# Mutating a nanobody against a NifU-like protein

The target is a NifU-like protein, with this sequence: MSSNADIYHEMIVDYSRNPVNYGKIEDHDVTFHDSNPLCGDSIDIDMKIDDNKVTDIKFHGKGCAICMACSSVLTEITKGKSIEDVRKIEKNDVLSELGLEHLQAVRIKCALLSLKVLKSALYTYIGKHLENSEDVDKLKEEAANLY

The starting nanobody, numbered sequentially along its chain, is: QVQLQESGGGLVQPGGSLRLSCAASGFKSSLPRLYWVRQAPEKGLEWVSTISVSERRAYYKDSVKGRFTVSRDNAKNTLYLQMNSLKPEDAAQYYCAKIVLAIIDDGIISPTLYYRGQGTQVTVSS

The predicted pose of the binder on its target:
């Protein structure tokens, strides 16, 4: 019983303590920050975008183990994707990586803070590089409807 | 309608190898994170290995680390476990399983076995 929980705890702790892509990108093409003041989670995401693809992505900040693990997972699944494919990333793409599809509503904001930050960063990038406001409005709506 | 079907078990000598497969169907999108678990006679269910959907991180029970390799083929919706240098203590019914993690106080994780296949038997002869 407790031995079975140990491997899952180890996985979450590994993601949180040894995150892939933790850090900053000094010459980023876009950066965005958000926080959850109720739990103190605070995440920044920096991206390099070339030829409509996310060629590098890093995150930094503070958060609970779930917040950090989900941020780590998100940057892993985002790296190398086109902007169009990154827009298609949904909450369950992140949650299923860690087996968290059945989180209660009070915990889901911890898990999805980084997804909100990523989508907002995309909105910022698209706004700088598009003249068509309809695409920007749609991405803004997508970010607002994550919960 | 989610179904998991394990295969590839059998009888091997100590030091031998087997490759287990788990064919998955009934998922709406990509194959989710799945686990290899095993159960020996008169013992509880034991977690063996898992790999991320992105295939970048694999985790192993300490006693199998270096001998077993988990992998997945997302195009075929299939999970694999390559088992090398098999030992008598590896003999068990092996299952491919979906595990759901519940967050409780302070982020403590309570795993629940959501579903699994019928399993495939690995026997290591003396």
């Amino acid at each position: 019983m407790s031995s079975n929980a140990d491997i899952y705890h180890e996985m979450i702790v590994d993601y949180s303590r040894n995150p892939v892509n933790y850090g900053k990108i000094e010459d980023h093409d876009v950066t965005f920050h958000d926080s959850n003041p109720l739990c103190g989670d605070s995440i920044d995401i920096d991206m390099k975008i070339d030829d409509n693809k996310v060629t590098d992505i890093k995150f930094h900040g503070k958060g609970c183990a779930i917040c950090m693990a989900c941020s780590s997972v998100l940057t892993e699944i985002t790296k190398g994707k086109s902007i169009e494919d990154v827009r298609k990333i949904e909450k369950n793409d992140v949650l299923s990586e860690l087996g968290l599809e059945h989180l209660q509503a009070v915990r889901i904001k911890c898990a999805l803070l980084s997804l909100k930050v990523l989508k907002s960063a995309l909105y910022t990038y698209i706004g700088k590089h598009l003249e068509n406001s309809e695409d920007v409005d749609k991405l803004k709506e997508e970010a607002a409807n994550l919960y | 309608q989610v179904q998991l079907q394990e295969s590839g078990g059998g009888l091997v000598q100590p030091g031998g190898s087997l490759r287990l497969s788990c064919a998955a169907s009934g998922f709406k999108s990509s194959l989710p994170r799945l686990y290899w678990v095993r159960q020996a006679p008169e013992k509880g269910l034991e977690w063996v290995s898992t790999i991320s959907v992105s295939e970048r991180r694999a985790y192993y029970k300490d006693s199998v680390k270096g001998r077993f390799t988990v992998s997945r083929d997302n195009a075929k919706n299939t999970l694999y476990l390559q088992m090398n240098s098999l030992k008598p203590e590896d003999a068990a019914q092996y299952y491919c399983a979906k595990i759901v993690l519940a967050i409780i106080d302070d982020g403590i994780i309570s795993p629940t076995l959501y579903y699994r296949g019928q399993g495939t038997q690995v026997t290591v002869s003396s």

All structures and binding effects here are predictions drawn from computer-built interfaces, not measurements.

## 1. R57W

Binder Arg57, in CDR2, forms salt bridges with target Asp14 and Glu76, rests against Tyr15 and Val20, and hydrogen-bonds to the Asn18 backbone. For the R57W mutant, predicted affinity falls sharply, so the starting design remains the baseline.

No reliable binding pose emerges. Tryptophan is bulky and uncharged, and probably cannot replace a flexible cation between two acidic side chains.

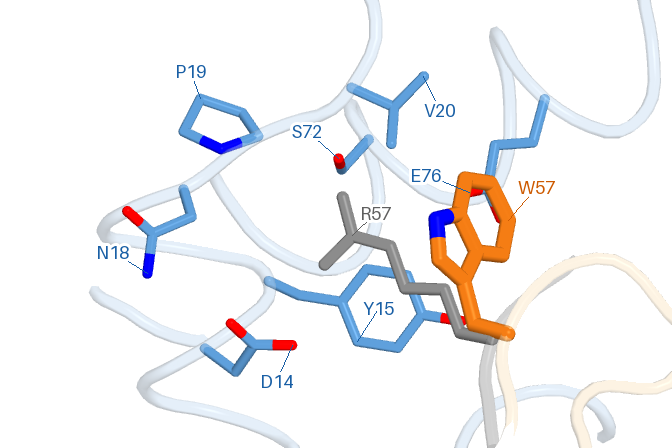
R57W is laid onto the baseline pose, with the old side chain gray, the new one orange and target residues, including Asp14, Tyr15 and Glu76, blue. These views use one predicted model apiece and draw its polar contacts as dashes; only those that persist from model to model count as bonds in the text.

## 2. R33A

In CDR1, binder Arg33 lies against target Met11 and Glu97 and hydrogen-bonds to the Glu97 backbone. With R33A in place, the target is predicted to be engaged about as well as by the baseline, and the mutation is not kept.

Ala33 still touches Glu97 and bonds to it through its own backbone, while binder Tyr35 and Tyr59 reach target Ile7 and Glu10, respectively. These gains may offset the lost side chain.

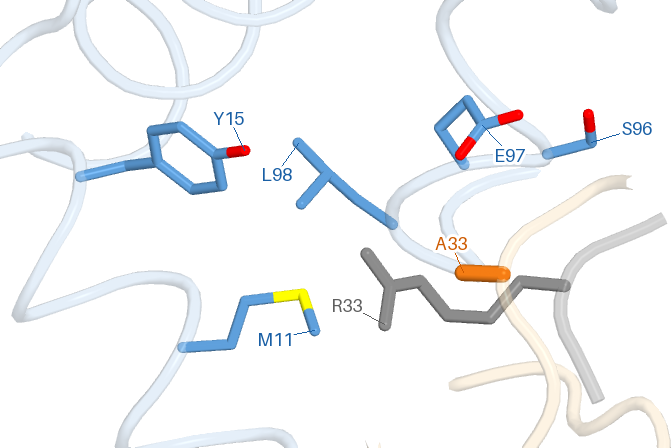
R33A is shown with target Met11 and Glu97.

## 3. V53L+Y59G

Both mutations lie in CDR2. Binder Val53 touches target Glu97 and offers it a backbone hydrogen bond, while binder Tyr59 covers target Met11, Asp14 and Tyr15 and hydrogen-bonds to Asp14. V53L+Y59G shifts predicted binding very unfavorably and is discarded.

The mutant cannot be placed on the target with confidence. Removing the broad tyrosine ring is a plausible cause, but the two effects cannot be separated.

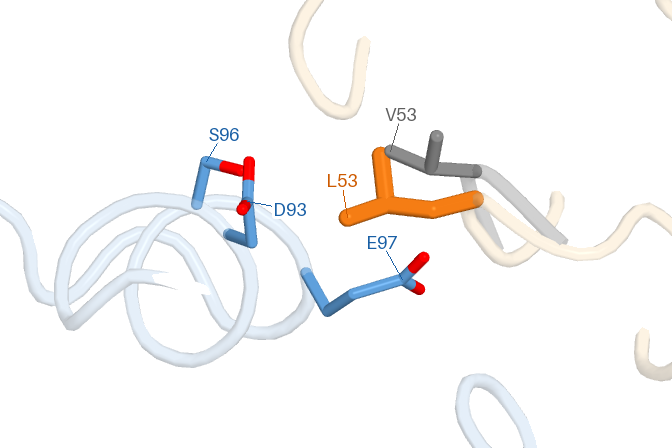
V53L is overlaid on the baseline pose beside target Asp93, Ser96 and Glu97.

## 4. S52M

Binder Ser52, in CDR2, only grazes target Tyr15 and Glu97. For the S52M mutant, predicted affinity stays roughly level, and the baseline is unchanged.

Met52 leans on Glu97 and the pose shifts. Among other changes, binder Arg33 and Lys61 gain salt bridges to target Glu97 and Asp6, while binder Arg57 loses its bonds to target Asp14 and Asn18. Gains and losses appear to cancel.

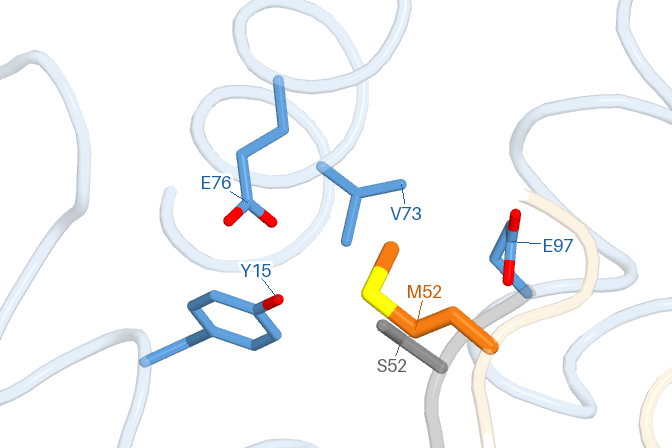
S52M appears with target Tyr15, Val73, Glu76 and Glu97.

## 5. V53F

Binder Val53 meets only target Glu97, through packing and a backbone hydrogen bond. With V53F in place, the target is predicted to be engaged better, and this mutant becomes the baseline.

Phe53 keeps both interactions and extends to target Glu76 and Ile77, while binder Arg33 gains a salt bridge to Glu97. The larger ring likely covers helical surface that valine cannot reach.

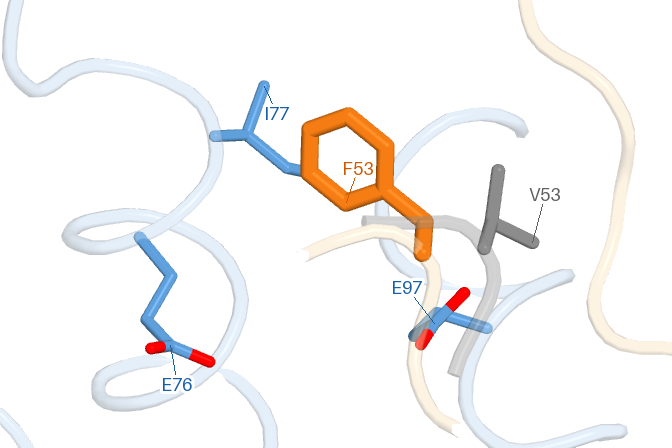
V53F is drawn beside target Glu76, Ile77 and Glu97.

## 6. K98Y

In CDR3, binder Lys98 forms a salt bridge with target Glu101 and a hydrogen bond to the Ser96 backbone. K98Y, when placed in the baseline, shifts predicted binding very unfavorably and is dropped.

Tyr98 finds no lasting partner. Binder Leu101 also loses its hold on target Gly99, as does binder Phe53 on target Ile77. The lysine's charged tip seems to anchor neighboring contacts as well as its own.

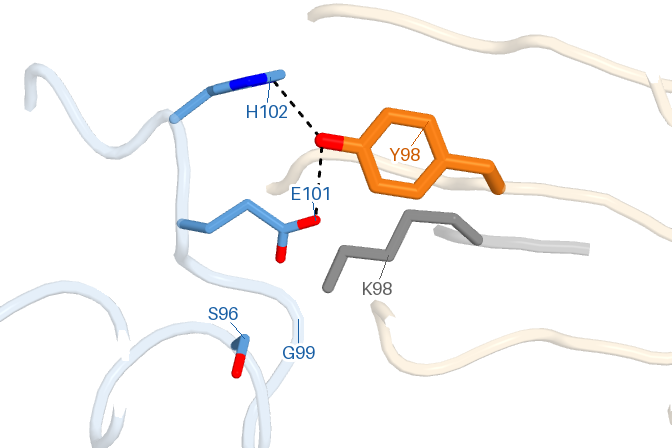
K98Y is shown with target Ser96, Gly99, Glu101 and His102.

## 7. F53Y+I99E

Binder Phe53 contacts target Glu76, Ile77 and Glu97, and Ile99 in the binder's CDR3 touches target Tyr8. For the F53Y+I99E mutant, predicted affinity falls steeply, and neither mutation is kept.

No dependable pose is found. A hydroxyl may crowd position 53, or a new negative charge may be unwelcome near target Tyr8 and Glu101; either or both could be responsible.

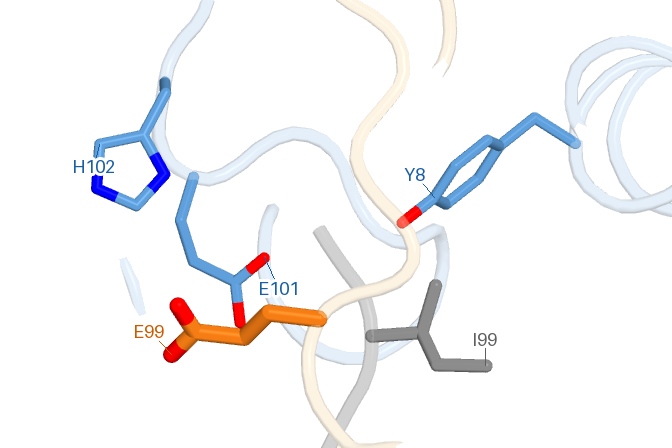
I99E appears with target Tyr8, Glu101 and His102.

## 8. F53I

The ring of binder Phe53 spans target Glu76, Ile77 and Glu97. With F53I in place, the target is predicted to be engaged less well, so phenylalanine stays.

Ile53 touches only Glu97 and no longer makes the backbone hydrogen bond. Like valine, isoleucine branches near the backbone and probably lacks the ring's reach.

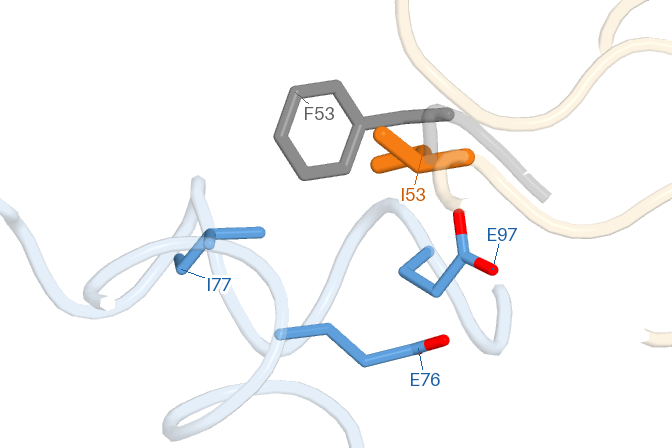
F53I is drawn beside target Glu76, Ile77 and Glu97.

## 9. R33A

In the Phe53 baseline, binder Arg33 has a salt bridge to target Glu97 on top of its earlier contacts with Met11 and Glu97. Here R33A shifts predicted binding unfavorably and is set aside.

Ala33 merely touches Glu97, and binder Phe53 loses target Ile77. The once neutral mutation probably costs more now that there is a salt bridge to lose. Tolerance of a mutation can depend on the rest of the sequence.

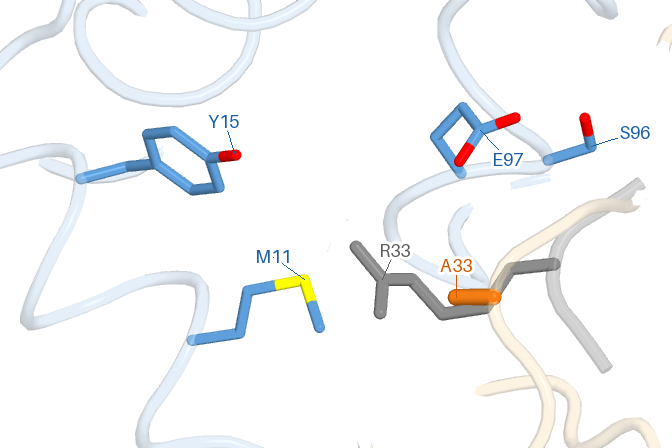
R33A is shown among target Met11, Tyr15, Ser96 and Glu97.

## 10. R33W

This mutation puts a large aromatic group where binder Arg33 meets target Met11 and Glu97. For the R33W mutant, predicted affinity falls far below the baseline, and arginine stays.

The pose becomes uncertain. Tryptophan, like alanine, removes the charge, but its rigid bulk may also obstruct the interface.

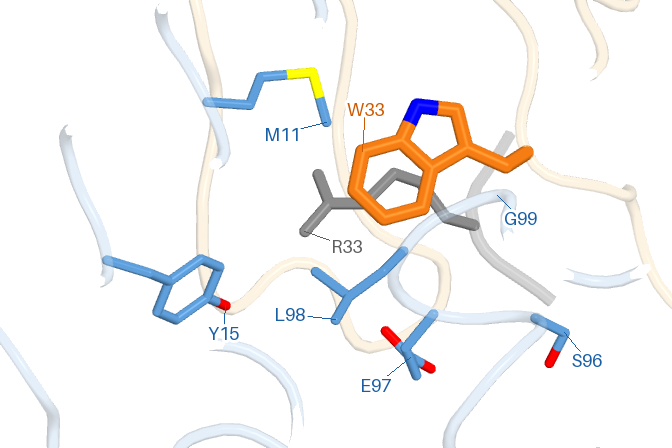
R33W appears with target Met11, Tyr15 and Glu97.

## 11. Y114F

Binder Tyr114, in CDR3, just brushes target His102. With Y114F in place, the target is predicted to be engaged less well, and the baseline stands.

Phe114 makes no persistent contact, and the backbone of binder framework residue Leu45 loses a hydrogen bond to target Asn4. The contacts do not clearly explain why the hydroxyl matters.

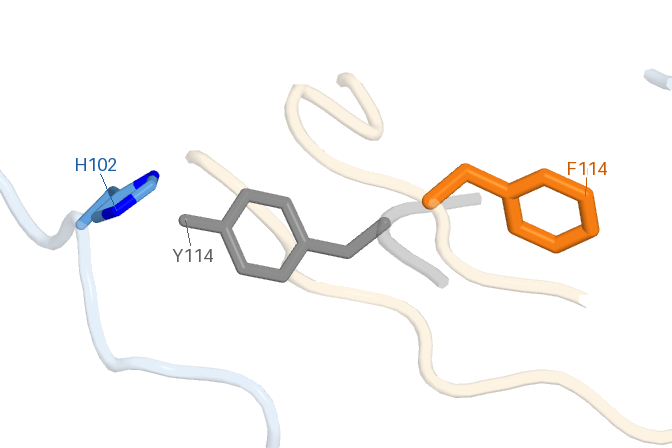
Y114F is drawn beside target His102.

## 12. S52H

Binder Ser52 sits at the edge of contact with target Tyr15 and Glu97. S52H, when placed in the baseline, shifts predicted binding very unfavorably and is rejected.

No convincing pose remains. A rigid imidazole may not fit where flexible methionine can adjust, although the methionine result comes from a baseline without neighboring Phe53.

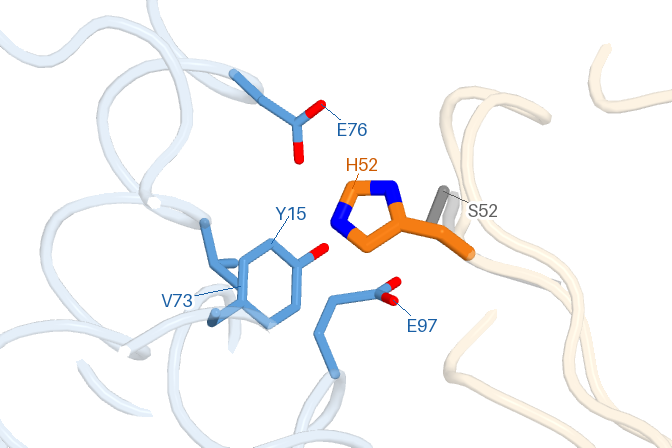
S52H is shown with target Tyr15, Val73, Glu76 and Glu97.

## 13. R57T

Binder Arg57 now pairs with target Asp14, lies against Tyr15 and Asn18, and hydrogen-bonds to the Asn18 backbone. For the R57T mutant, predicted affinity falls sharply, so arginine is retained.

The mutant has no well-defined placement. Since small threonine and large tryptophan both fail, the site probably needs positive charge at the end of a long side chain.

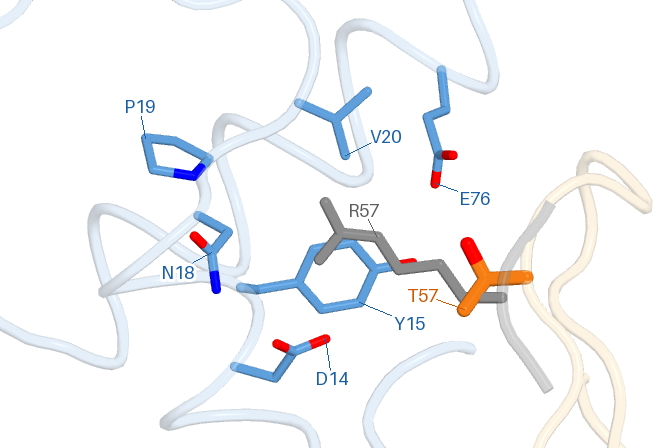
R57T appears with target Asp14, Tyr15 and Asn18.

## 14. I99M+D105W

In the binder's CDR3, Ile99 rests on target Tyr8, and Asp105 skims target Gln104 and Arg107. With I99M+D105W in place, the target is predicted to be engaged less well, and both mutations are dropped.

Met99 only grazes target Gly99, Trp105 hardly reaches target Gln104, and binder Leu101 loses its packing against Gly99. Looser CDR3 packing may explain the decline, though neither mutation can be singled out.

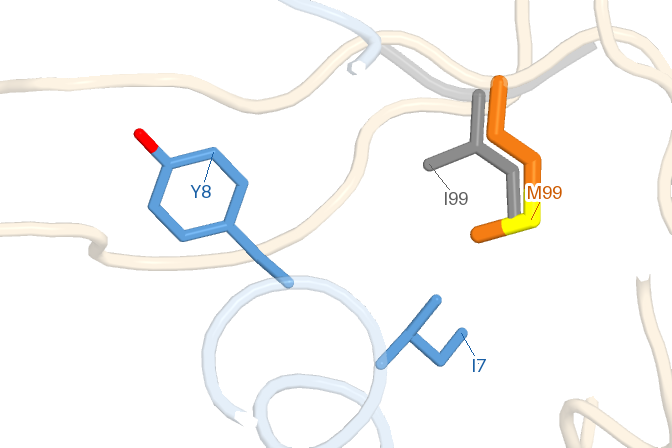
I99M is drawn beside target Ile7 and Tyr8.

## 15. Y59I

Binder Tyr59 lies across target Met11 and Asp14 and hydrogen-bonds to the latter. Y59I shifts predicted binding unfavorably and is not carried forward.

Ile59 touches target Glu10 instead, and binder Tyr35 and Ile99 lose target Tyr8. Isoleucine offers neither a flat ring nor a hydroxyl, and new contacts from binder Pro111 to target Asn4 and Ile7 apparently do not compensate.

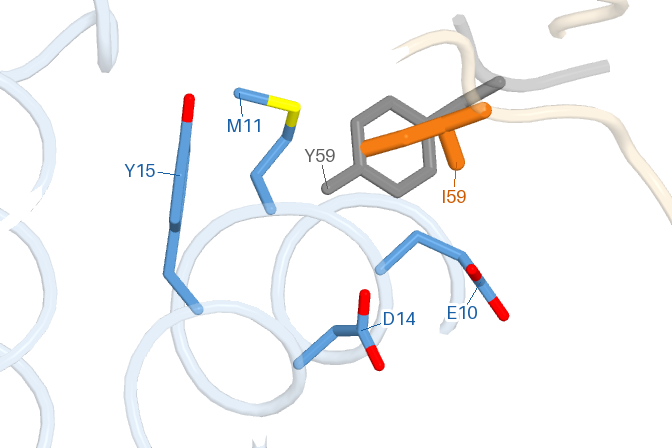
Y59I is shown with target Glu10, Met11, Asp14 and Tyr15.

## 16. R56Q

Binder Arg56, in CDR2, forms a salt bridge with target Glu76. For the R56Q mutant, predicted affinity stays about level, and the baseline is unchanged.

Gln56 makes only glancing contact with target Val20 and Glu76, and binder Phe53 loses its backbone bond to target Glu97. The salt bridge seems to add little, perhaps because water competes for both charges.

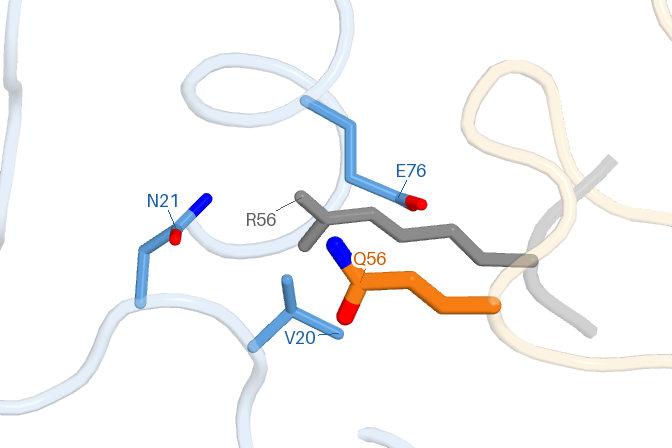
R56Q appears with target Val20, Asn21 and Glu76.

## 17. L101F

In CDR3, binder Leu101 contacts target Tyr8 and Gly99 and shares a backbone-to-backbone hydrogen bond with Gly99. With L101F in place, the target is predicted to be engaged better, making this mutant the baseline.

Phe101 keeps the same interactions, while binder Tyr35, Ile99 and Pro111 lose contact with target Tyr8. The aromatic ring may suit Tyr8 better than leucine does, but the contacts alone do not account for the gain.

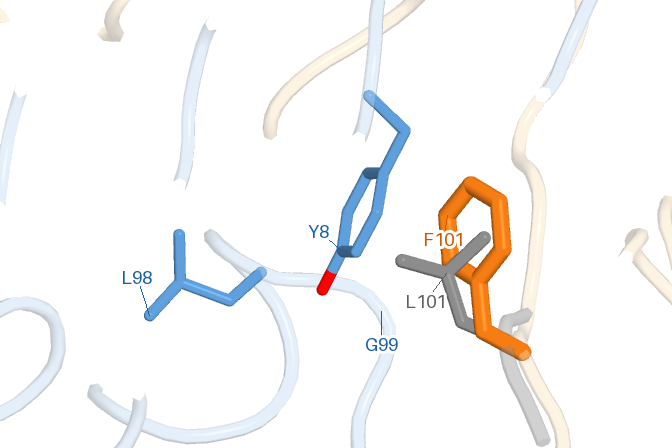
L101F is drawn beside target Tyr8, Leu98 and Gly99.

## 18. S54T+A102L

Binder Ser54, in CDR2, hydrogen-bonds to target Glu76, whereas binder Ala102, in CDR3, has no regular partner. S54T+A102L shifts predicted binding favorably, and both mutations join the baseline.

Thr54 preserves the hydrogen bond and adds packing against Glu76, and Leu102 reaches target His102. Each adds nonpolar surface that could help, but their separate contributions are unknown.

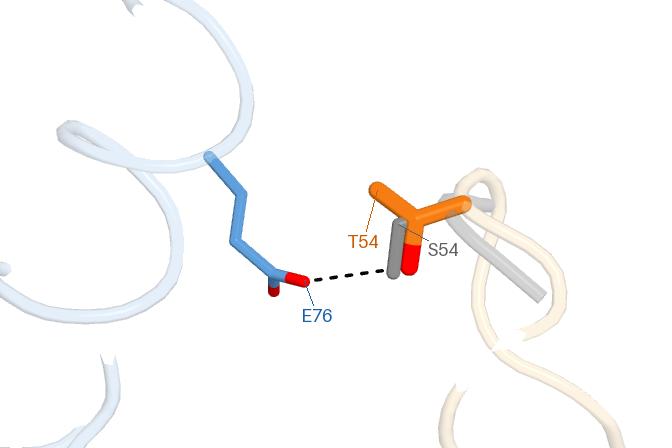
S54T is shown with target Glu76.

## The resulting design and what the target favors

The best design carries V53F+S54T+L101F+A102L and is predicted to bind far better than the starting nanobody, with a confidently modelled interface.

Its sequence is: QVQLQESGGGLVQPGGSLRLSCAASGFKSSLPRLYWVRQAPEKGLEWVSTISFTERRAYYKDSVKGRFTVSRDNAKNTLYLQMNSLKPEDAAQYYCAKIVFLIIDDGIISPTLYYRGQGTQVTVSS

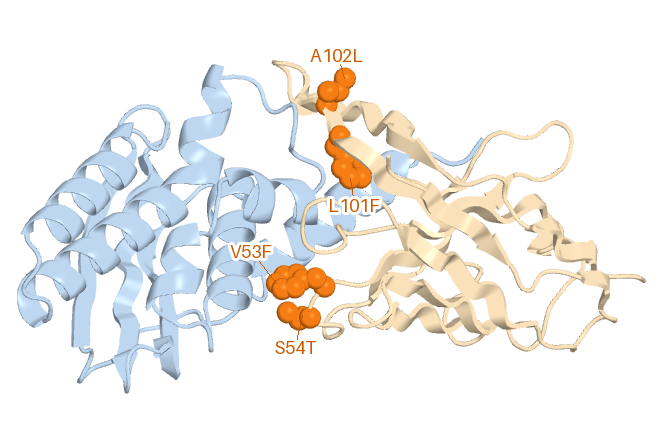
The whole final complex shows the target in pale blue, the binder in pale orange and the mutated side chains as orange spheres.

The predictions favor long, positively charged side chains at binder positions 33, 57 and 98, facing target Glu97, Asp14 and Glu101, respectively. The charge at binder position 56 appears dispensable.

They also favor aromatic rings at particular binder sites: Phe53 across target Glu76, Ile77 and Glu97, Tyr59 on target Met11 and Asp14, and Phe101 against target Ile7, Tyr8 and Gly99. Binder Thr54 and Leu102 are favored as a pair, and Tyr114 does better with its hydroxyl. Binder Trp47, Ile103, Ile109 and Pro111 supply further packing, though no mutant tests them.

Added bulk is not favored everywhere. The predictions argue against trading the key cations for rings or short side chains, putting histidine at position 52, or replacing the rings at 53 and 59 with isoleucine. The modelled gains come from larger side chains that leave the key salt bridges and hydrogen bonds in place.